Researcher: The target is a HicA family toxin from a type II toxin-antitoxin system of Gelria sp. Kuro-4.

Target sequence: MPPRFRDLKRYLETHGWVLVRNTDHFYYQKVLADGTVLRTRVSHALHKEIPPGQWQAILKYQLKVTEAEFWHGPAVD

Starting minibinder, 80 residues: QAKKENTLKGRINALIKRLDSFQDLVLSLAAAGADDRIVESLNSQYQQGARVLLRLERARRALRAAGLDDDADDDDDEDQ

Computed backbone of the complex, before any changes:
């Protein structure tokens, strides 16, 4: 079952992502040790479920973690 | 008076807006069921732009530390 946008936002804030803009969406960025820049965005409609296709794309292309790591990975900092 | 809108700060803000729009397009295509190879290729292009942005942000930070960037402490980065 895909998370809500609130779950994604909490994940980002507990896993080293930095809020870089809050306009039409919340925009987060994470810079990896090798210089890779990951960016993702979160809808302001925090209560809505993320559409399943969108969620899979976010995991695969933007967060670059498995769903297990999203739900159960250790928090950073 | 540095040409504020032609400054490195201004160019970085414009790039940020374009990258955000491109990322939204890539995500929308993936959500609509576009071919994974196409989505991966477009996402790779997005990642290249994000690396350019990071380098520009680092360059601006260095110029600020050297006292060469006018108006670097404005809040306009946070308003974008």
């Amino acid at each position: 079952m895909p998370p809500r946008f609130r779950d994604l936002k909490r994940y980002l804030e507990t896993h080293g992502w930095v809020l870089v803009r809050n306009t039409d969406h919340f925009y987060y960025q994470k810079v990896l040790a090798d210089g890779t820049v990951l960016r993702t965005r979160v809808s302001h409609a925090l209560h809505k479920e993320i559409p399943p296709g969108q969620w899979q794309a976010i995991l695969k292309y933007q967060l670059k973690v498995t769903e297990a790591e999203f739900w159960h990975g250790p928090a950073v900092d | 008076q540095a040409k504020k809108e032609n400054t490195l700060k201004g160019r970085i803000n414009a790039l940020i807006k374009r990258l955000d729009s491109f990322q939204d397009l890539v995500l929308s295509l993936a959500a609509a069921g576009a071919d994974d190879r196409i989505v991966e290729s477009l996402n790779s292009q997005y990642q290249q732009g994000a690396r350019v942005l990071l380098r520009l942000e680092r360059a601006r930070r260095a110029l600020r530390a050297a006292g060469l960037d006018d108006d670097a402490d404005d809040d306009d980065d946070e308003d974008q």

What is the site like?

Modeller: It spans target strands bearing Val20, Arg21, Tyr27, Arg39 and Arg41, nearby loops, and a helical stretch from Gly53 to Gln62. The binder faces it with helices 2 and 3. All structures and outcomes here are computed, and no binding has been measured. Each trial modifies the incumbent, the best design so far, and is compared with it.

Researcher: What does Q23Y, in helix 2, do?

Modeller: It brings a large predicted gain and becomes the incumbent. Binder Gln23 lies against target Arg39 and hydrogen-bonds to its backbone, whereas tyrosine rests on target Arg41 and Gln62. The pose shifts, and binder Asp20 trades salt bridges with target Arg21 and Arg39 for a hydrogen bond to target Tyr27. The benefit may come partly from this repositioning.

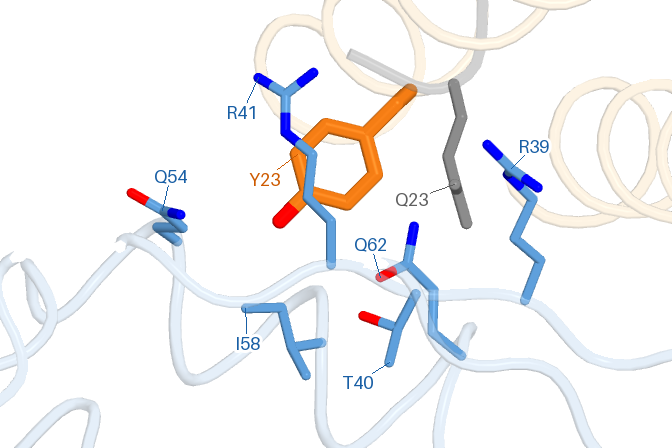
Q23Y, with the old side chain in gray, the new in orange, and target residues including Arg39, Arg41 and Gln62 in blue. Only one of the repeated predictions is pictured each time, with dashes for its possible hydrogen bonds; the text follows the consensus of the predictions, so the two can differ.

Researcher: And N13D+I16W, earlier in that helix?

Modeller: The pair is predicted to be advantageous and is carried forward. Binder Asn13 only grazes target Arg21, while aspartate forms a salt bridge with it. Tryptophan keeps the isoleucine's contact with that arginine and also reaches target Tyr27. The pose moves again, pairing binder Lys17 with target Asp24. Charge pairing and broader packing could both help, but their shares are unknown.

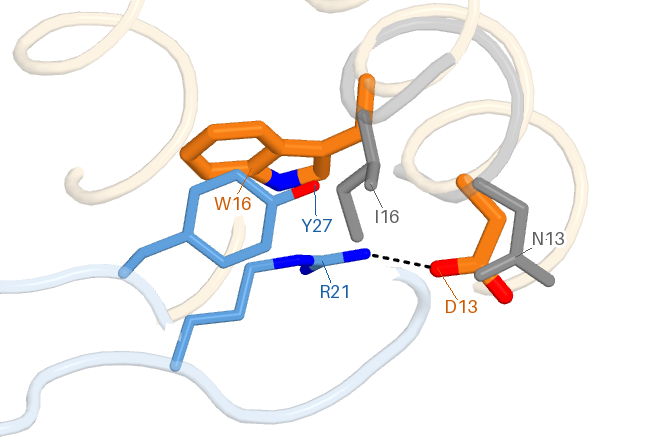
N13D+I16W beside target Arg21 and Tyr27, with the old binder laid onto the new pose.

Researcher: How does D36E fare in helix 3?

Modeller: It is predicted to be tolerated, with no real gain, so Asp36 stays. Either acid forms a salt bridge with target Lys60, which may explain the tie. The longer one gives up a hydrogen bond to target Tyr61, and binder Leu27 loses contact with target Ile58, without evident cost.

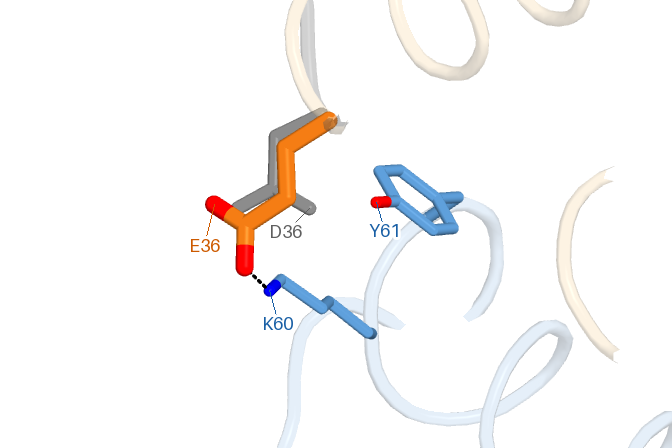
D36E with target Lys60 and Tyr61.

Researcher: What about L54F, farther along helix 3?

Modeller: That is predicted to destabilize the complex greatly, and it is dropped. Both side chains sit against target Val20, so the contacts do not explain the loss. Possibly a flat, bulky ring fits there less well than a branched chain.

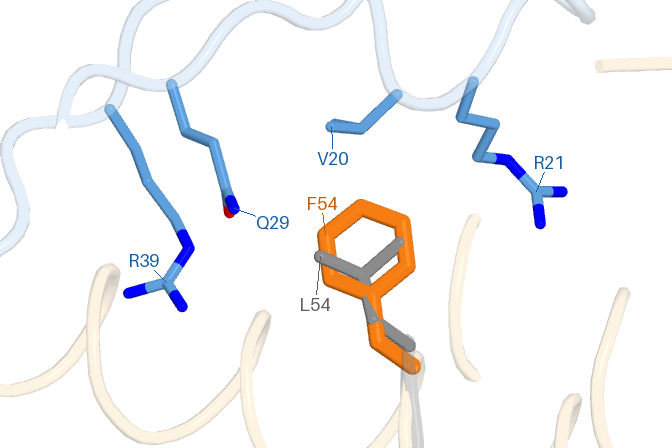
L54F near target Val20, Arg21, Gln29 and Arg39.

Researcher: Back in helix 2, what happens with L27Q?

Modeller: A predicted loss, so the incumbent stands. Binder Leu27 nestles against Gln54 and Ile58 on the target helix, while glutamine keeps only the Gln54 contact. A polar amide is probably a poorer partner for this partly nonpolar surface.

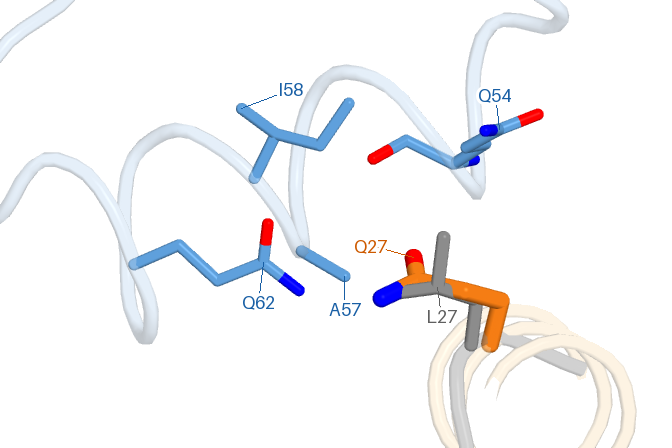
L27Q facing target Gln54, Ala57, Ile58 and Gln62.

Researcher: W16F+E40K changes both helices. What is the result?

Modeller: It is predicted to be very damaging, and neither mutation is kept. Phenylalanine still touches target Arg21 and Tyr27, adding Arg39, and lysine lies on target Tyr61 as glutamate does. However, the link from binder Lys17 to target Asp24 disappears, as does that from binder Asn43 to target Gln62. Extra positive charge may suit this basic site poorly, but the smaller ring could also be responsible.

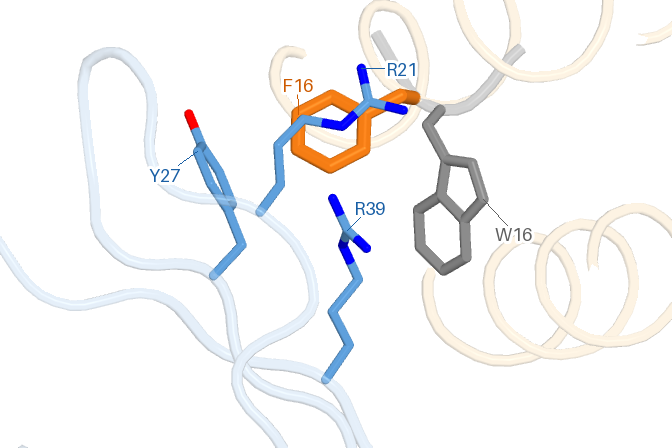
W16F with target Arg21, Tyr27 and Arg39, the old binder superimposed on the new pose.

Researcher: What does D20A do in helix 2?

Modeller: The predicted loss is large, and Asp20 stays. Despite sitting near the like-charged target Asp24, this binder aspartate hydrogen-bonds to target His25 and Tyr27 and forms a salt bridge with target Arg41. Alanine scarcely reaches the target, and binder Lys17 also loses its salt bridge. Removing this polar network is the likely cost.

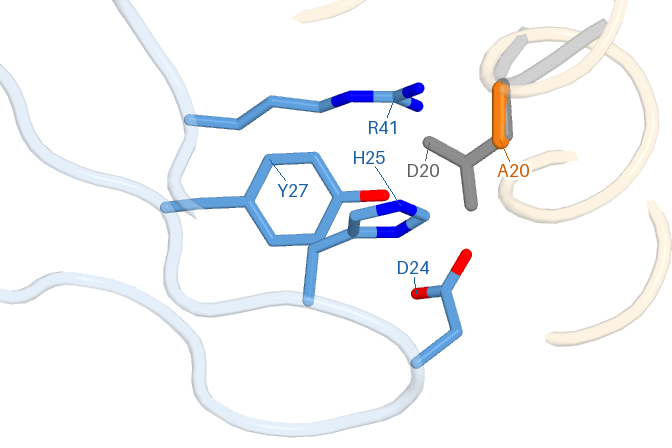
D20A among target Asp24, His25, Tyr27 and Arg41.

Researcher: And A30L, later in the same helix?

Modeller: It is predicted to destabilize the complex severely and is discarded. Alanine just brushes target Ala57 and Tyr61. Leucine presses on Ala57, but binder Leu27 parts from target Ile58, and binder Ala31 from target Gly53. The added bulk may hold the helices apart.

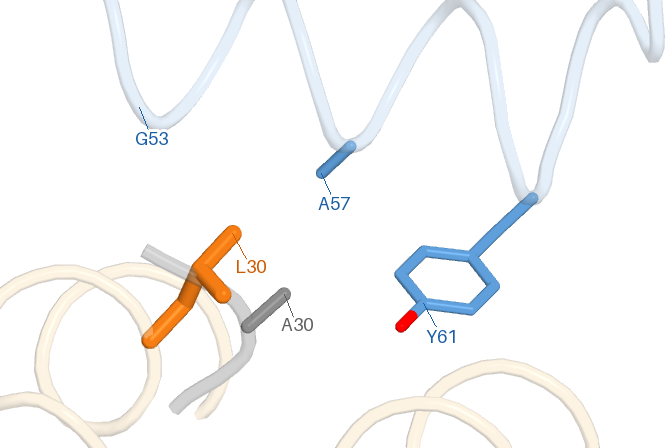
A30L opposite target Gly53, Ala57 and Tyr61.

Researcher: How does L54A compare with the incumbent?

Modeller: It gives a large predicted loss, so leucine remains. Alanine has no lasting contact with the target, apparently being too short to supply the leucine's nonpolar packing against target Val20.

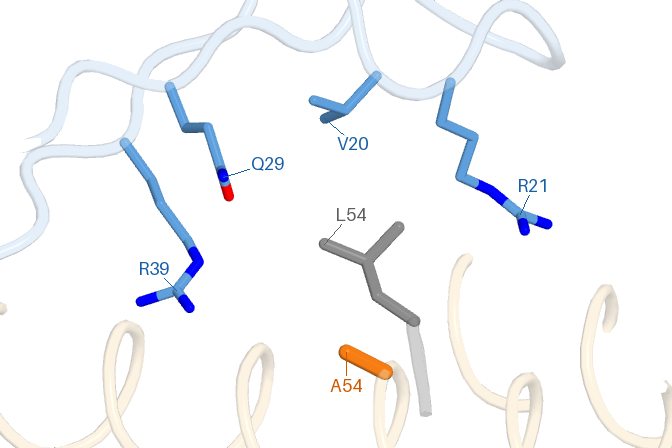
L54A with target Val20, Arg21, Gln29 and Arg39.

Researcher: What comes of Q47W+R51Q, both in helix 3?

Modeller: Together they are predicted to be highly damaging and are left behind. Binder Gln47 contacts target Arg39, while tryptophan spreads across target Tyr27, Arg39, Thr40 and Arg41. Binder Gln51 settles on that same Arg39, which Arg51 hardly meets. Meanwhile, packing is lost between binder Asp20 and target Tyr27, and between binder Tyr23 and target Gln62. The new contacts may displace better ones, though neither mutation can be singled out.

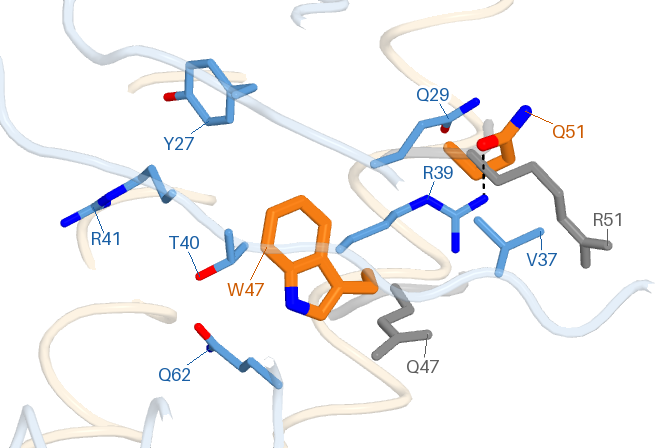
Q47W+R51Q with target residues including Tyr27, Arg39, Thr40 and Arg41.

Researcher: W16I+Y23Q restores two starting residues. How does it do?

Modeller: A large loss is predicted, leaving the incumbent in place. Isoleucine retains target Arg21 but lacks the tryptophan's contact with target Tyr27. Glutamine gives up the tyrosine's packing on target Arg41 and hydrogen bond to target Gln62, bonding instead to the target's Arg39 backbone. The pose shifts, suggesting that one or both positions help set the binder's placement.

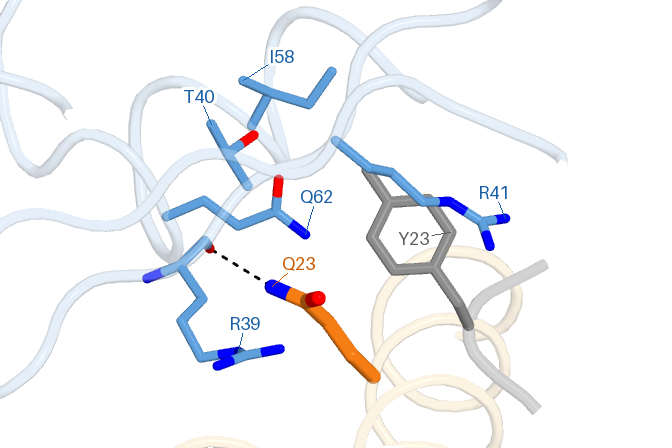
Y23Q near target Arg39, Arg41 and Gln62.

Researcher: What about Y23N+E57D?

Modeller: The pair is predicted to be about neutral and is not adopted. Like tyrosine, asparagine touches target Arg41 and hydrogen-bonds to target Gln62. In helix 3, either acid at binder position 57 pairs with target Arg21. Those contacts may matter more than having a ring at position 23, although the two mutations could offset each other.

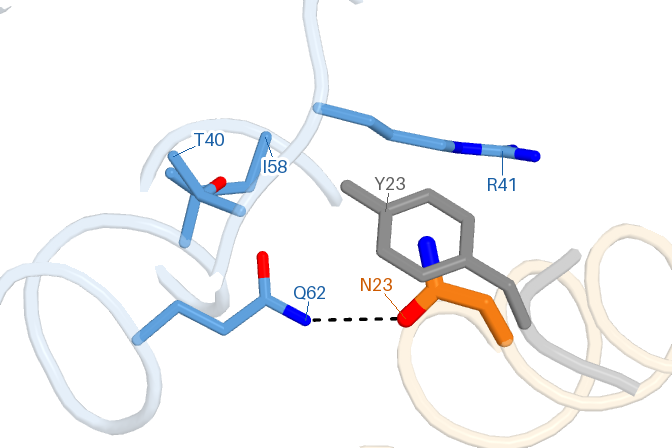
Y23N with target Thr40, Arg41, Ile58 and Gln62.

Researcher: What is the effect of L54K?

Modeller: It is predicted to be strongly destabilizing, so it goes no further. Lysine hydrogen-bonds to the backbone of target Val20 in place of the leucine's packing. Taken with phenylalanine and alanine, this suggests a need for a nonpolar side chain of about leucine's size and shape.

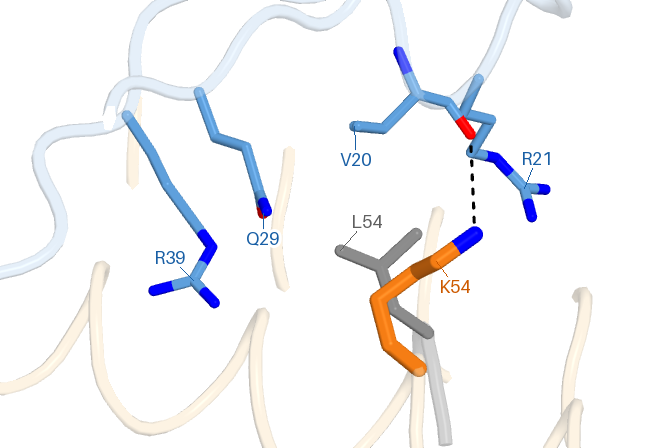
L54K beside target Val20, Arg21, Gln29 and Arg39.

Researcher: And D20N?

Modeller: The trial ends in a large predicted loss, and the incumbent holds. Asparagine hydrogen-bonds to target Asp24, Tyr27 and Arg41, but cannot make the aspartate's salt bridge with Arg41. Binder Lys17 also loses its bridge to target Asp24. Since size hardly changes, the negative charge appears important.

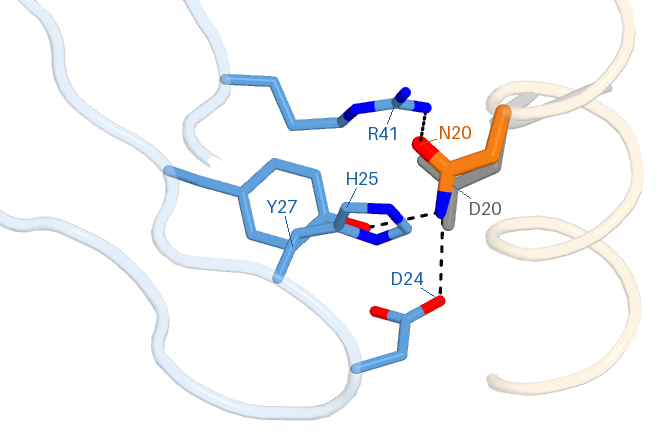
D20N with target Asp24, His25, Tyr27 and Arg41.

Researcher: How does Q47R fare?

Modeller: It is predicted to stabilize the complex and becomes the incumbent. Arginine preserves the glutamine's packing and backbone hydrogen bond with target Arg39, then adds contact with target Leu38 and a hydrogen bond to the backbone of target Val37. Binder Ala50 also comes against target Arg39. The longer reach along the strand seems to outweigh the nearby positive charge of target Lys64.

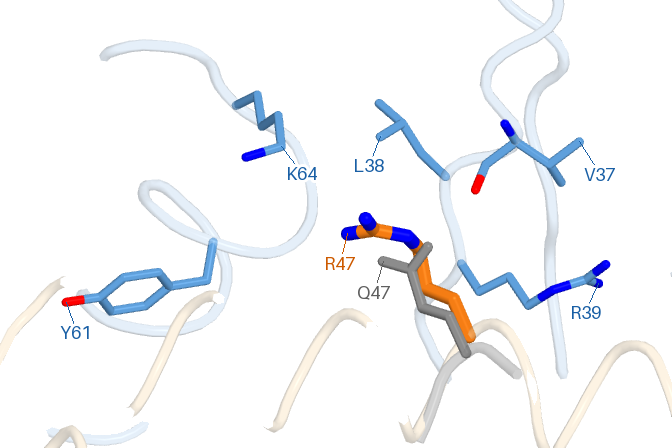
Q47R alongside target Val37, Leu38, Arg39 and Lys64.

Researcher: What does A50Y do, a helical turn away?

Modeller: It is predicted to be very damaging, so alanine is retained. Alanine touches only target Arg39. Tyrosine also reaches target Val20 and Tyr27 and bonds to the target backbone at Tyr28 and Thr40, but binder Arg47 loses its bond to target Val37. Crowding is possible, though the contacts alone do not account for so large a loss.

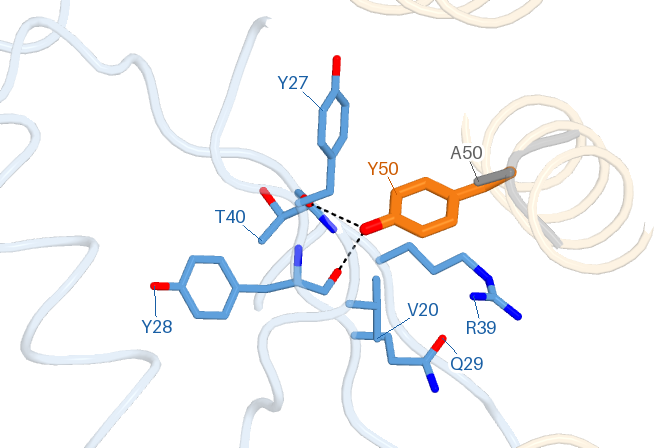
A50Y amid target Val20, Tyr27, Tyr28, Arg39 and Thr40.

Researcher: What happens with D20H?

Modeller: A heavy predicted loss rules it out. Histidine touches and hydrogen-bonds to target His25 and Arg41, but lacks the aspartate's salt bridge to Arg41 and bond to target Tyr27. Binder Lys17 again loses its salt bridge. As with asparagine, hydrogen bonds seem unable to replace the charge.

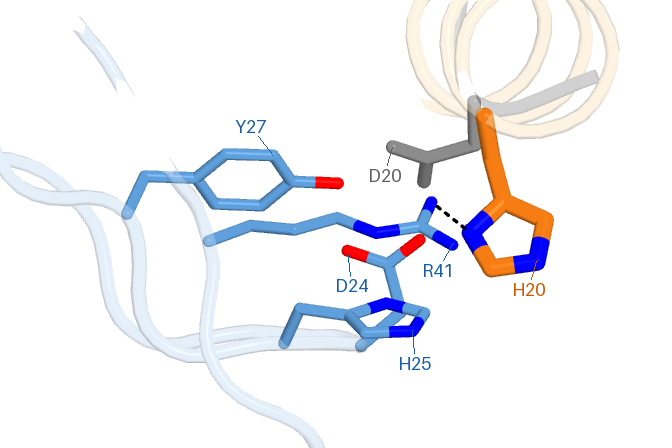
D20H near target Asp24, His25, Tyr27 and Arg41.

Researcher: And E40D, in helix 3?

Modeller: It is predicted to be tolerated, with essentially no change, and Glu40 stays. Both acids lean on target Tyr61 and form a salt bridge with target Lys64, so the difference in length seems unimportant.

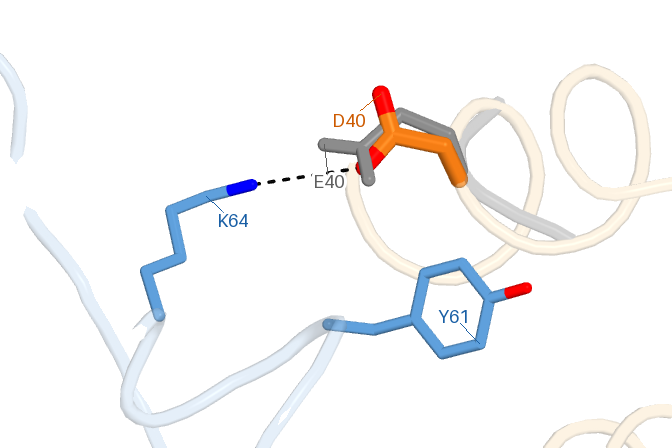
E40D with target Tyr61 and Lys64.

Researcher: What is the outcome of D20K+R51Q?

Modeller: The pair is predicted to destabilize the complex greatly and is rejected. No reliable placement of the binder emerges, so new contacts cannot be described. In the incumbent, binder Asp20 pairs with target Arg41, while binder Arg51 only skims target Arg39. Repulsion between lysine and Arg41 would fit the other trials at position 20, but R51Q is never tested alone.

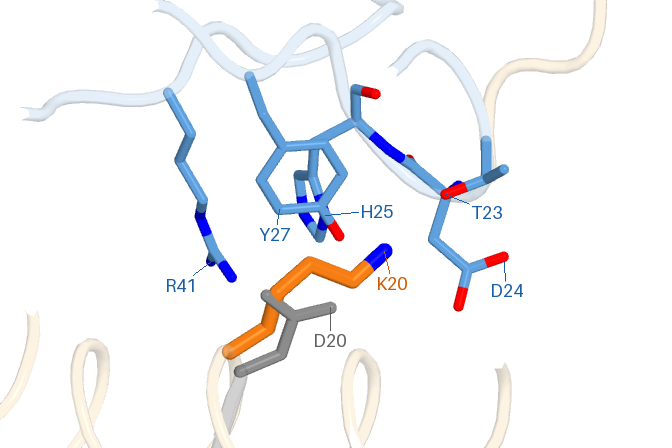
D20K near target Asp24, His25, Tyr27 and Arg41, with the variant laid onto the earlier design's pose.

Researcher: Which design is best overall?

Modeller: The one carrying N13D+I16W+Q23Y+Q47R. It shows a large predicted gain over the start, with a confidently modelled interface.

Final sequence: QAKKENTLKGRIDALWKRLDSFYDLVLSLAAAGADDRIVESLNSQYRQGARVLLRLERARRALRAAGLDDDADDDDDEDQ

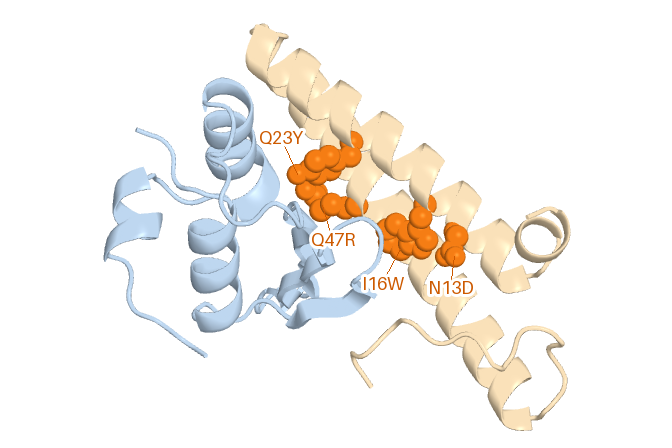
The whole final complex, with the target pale blue, the binder pale orange, and side chains that differ from the start as orange spheres.

Researcher: So what does this target want from a binder?

Modeller: On binder helix 2, the predictions favor aspartate at 20, facing target Arg41 and Tyr27, and leucine at 27 against the target helix. Position 23 appears to need a side chain that touches target Arg41 and hydrogen-bonds to target Gln62, as tyrosine and asparagine do. Binder Asp13 and Trp16 are favored as a pair around target Arg21.

On helix 3, they favor arginine at 47, reaching along the target strand, and leucine at 54 against target Val20. Either acid serves at binder positions 36 and 40, opposite target Lys60 and Lys64, and probably at 57.

They argue against removing the binder's negative charge at 20, making 27 polar, putting bulky residues in place of Ala30 or Ala50, or making 54 tiny, aromatic or positively charged. Extra contacts alone are a poor guide: the predictions favor side chains whose size and charge fit their immediate surroundings.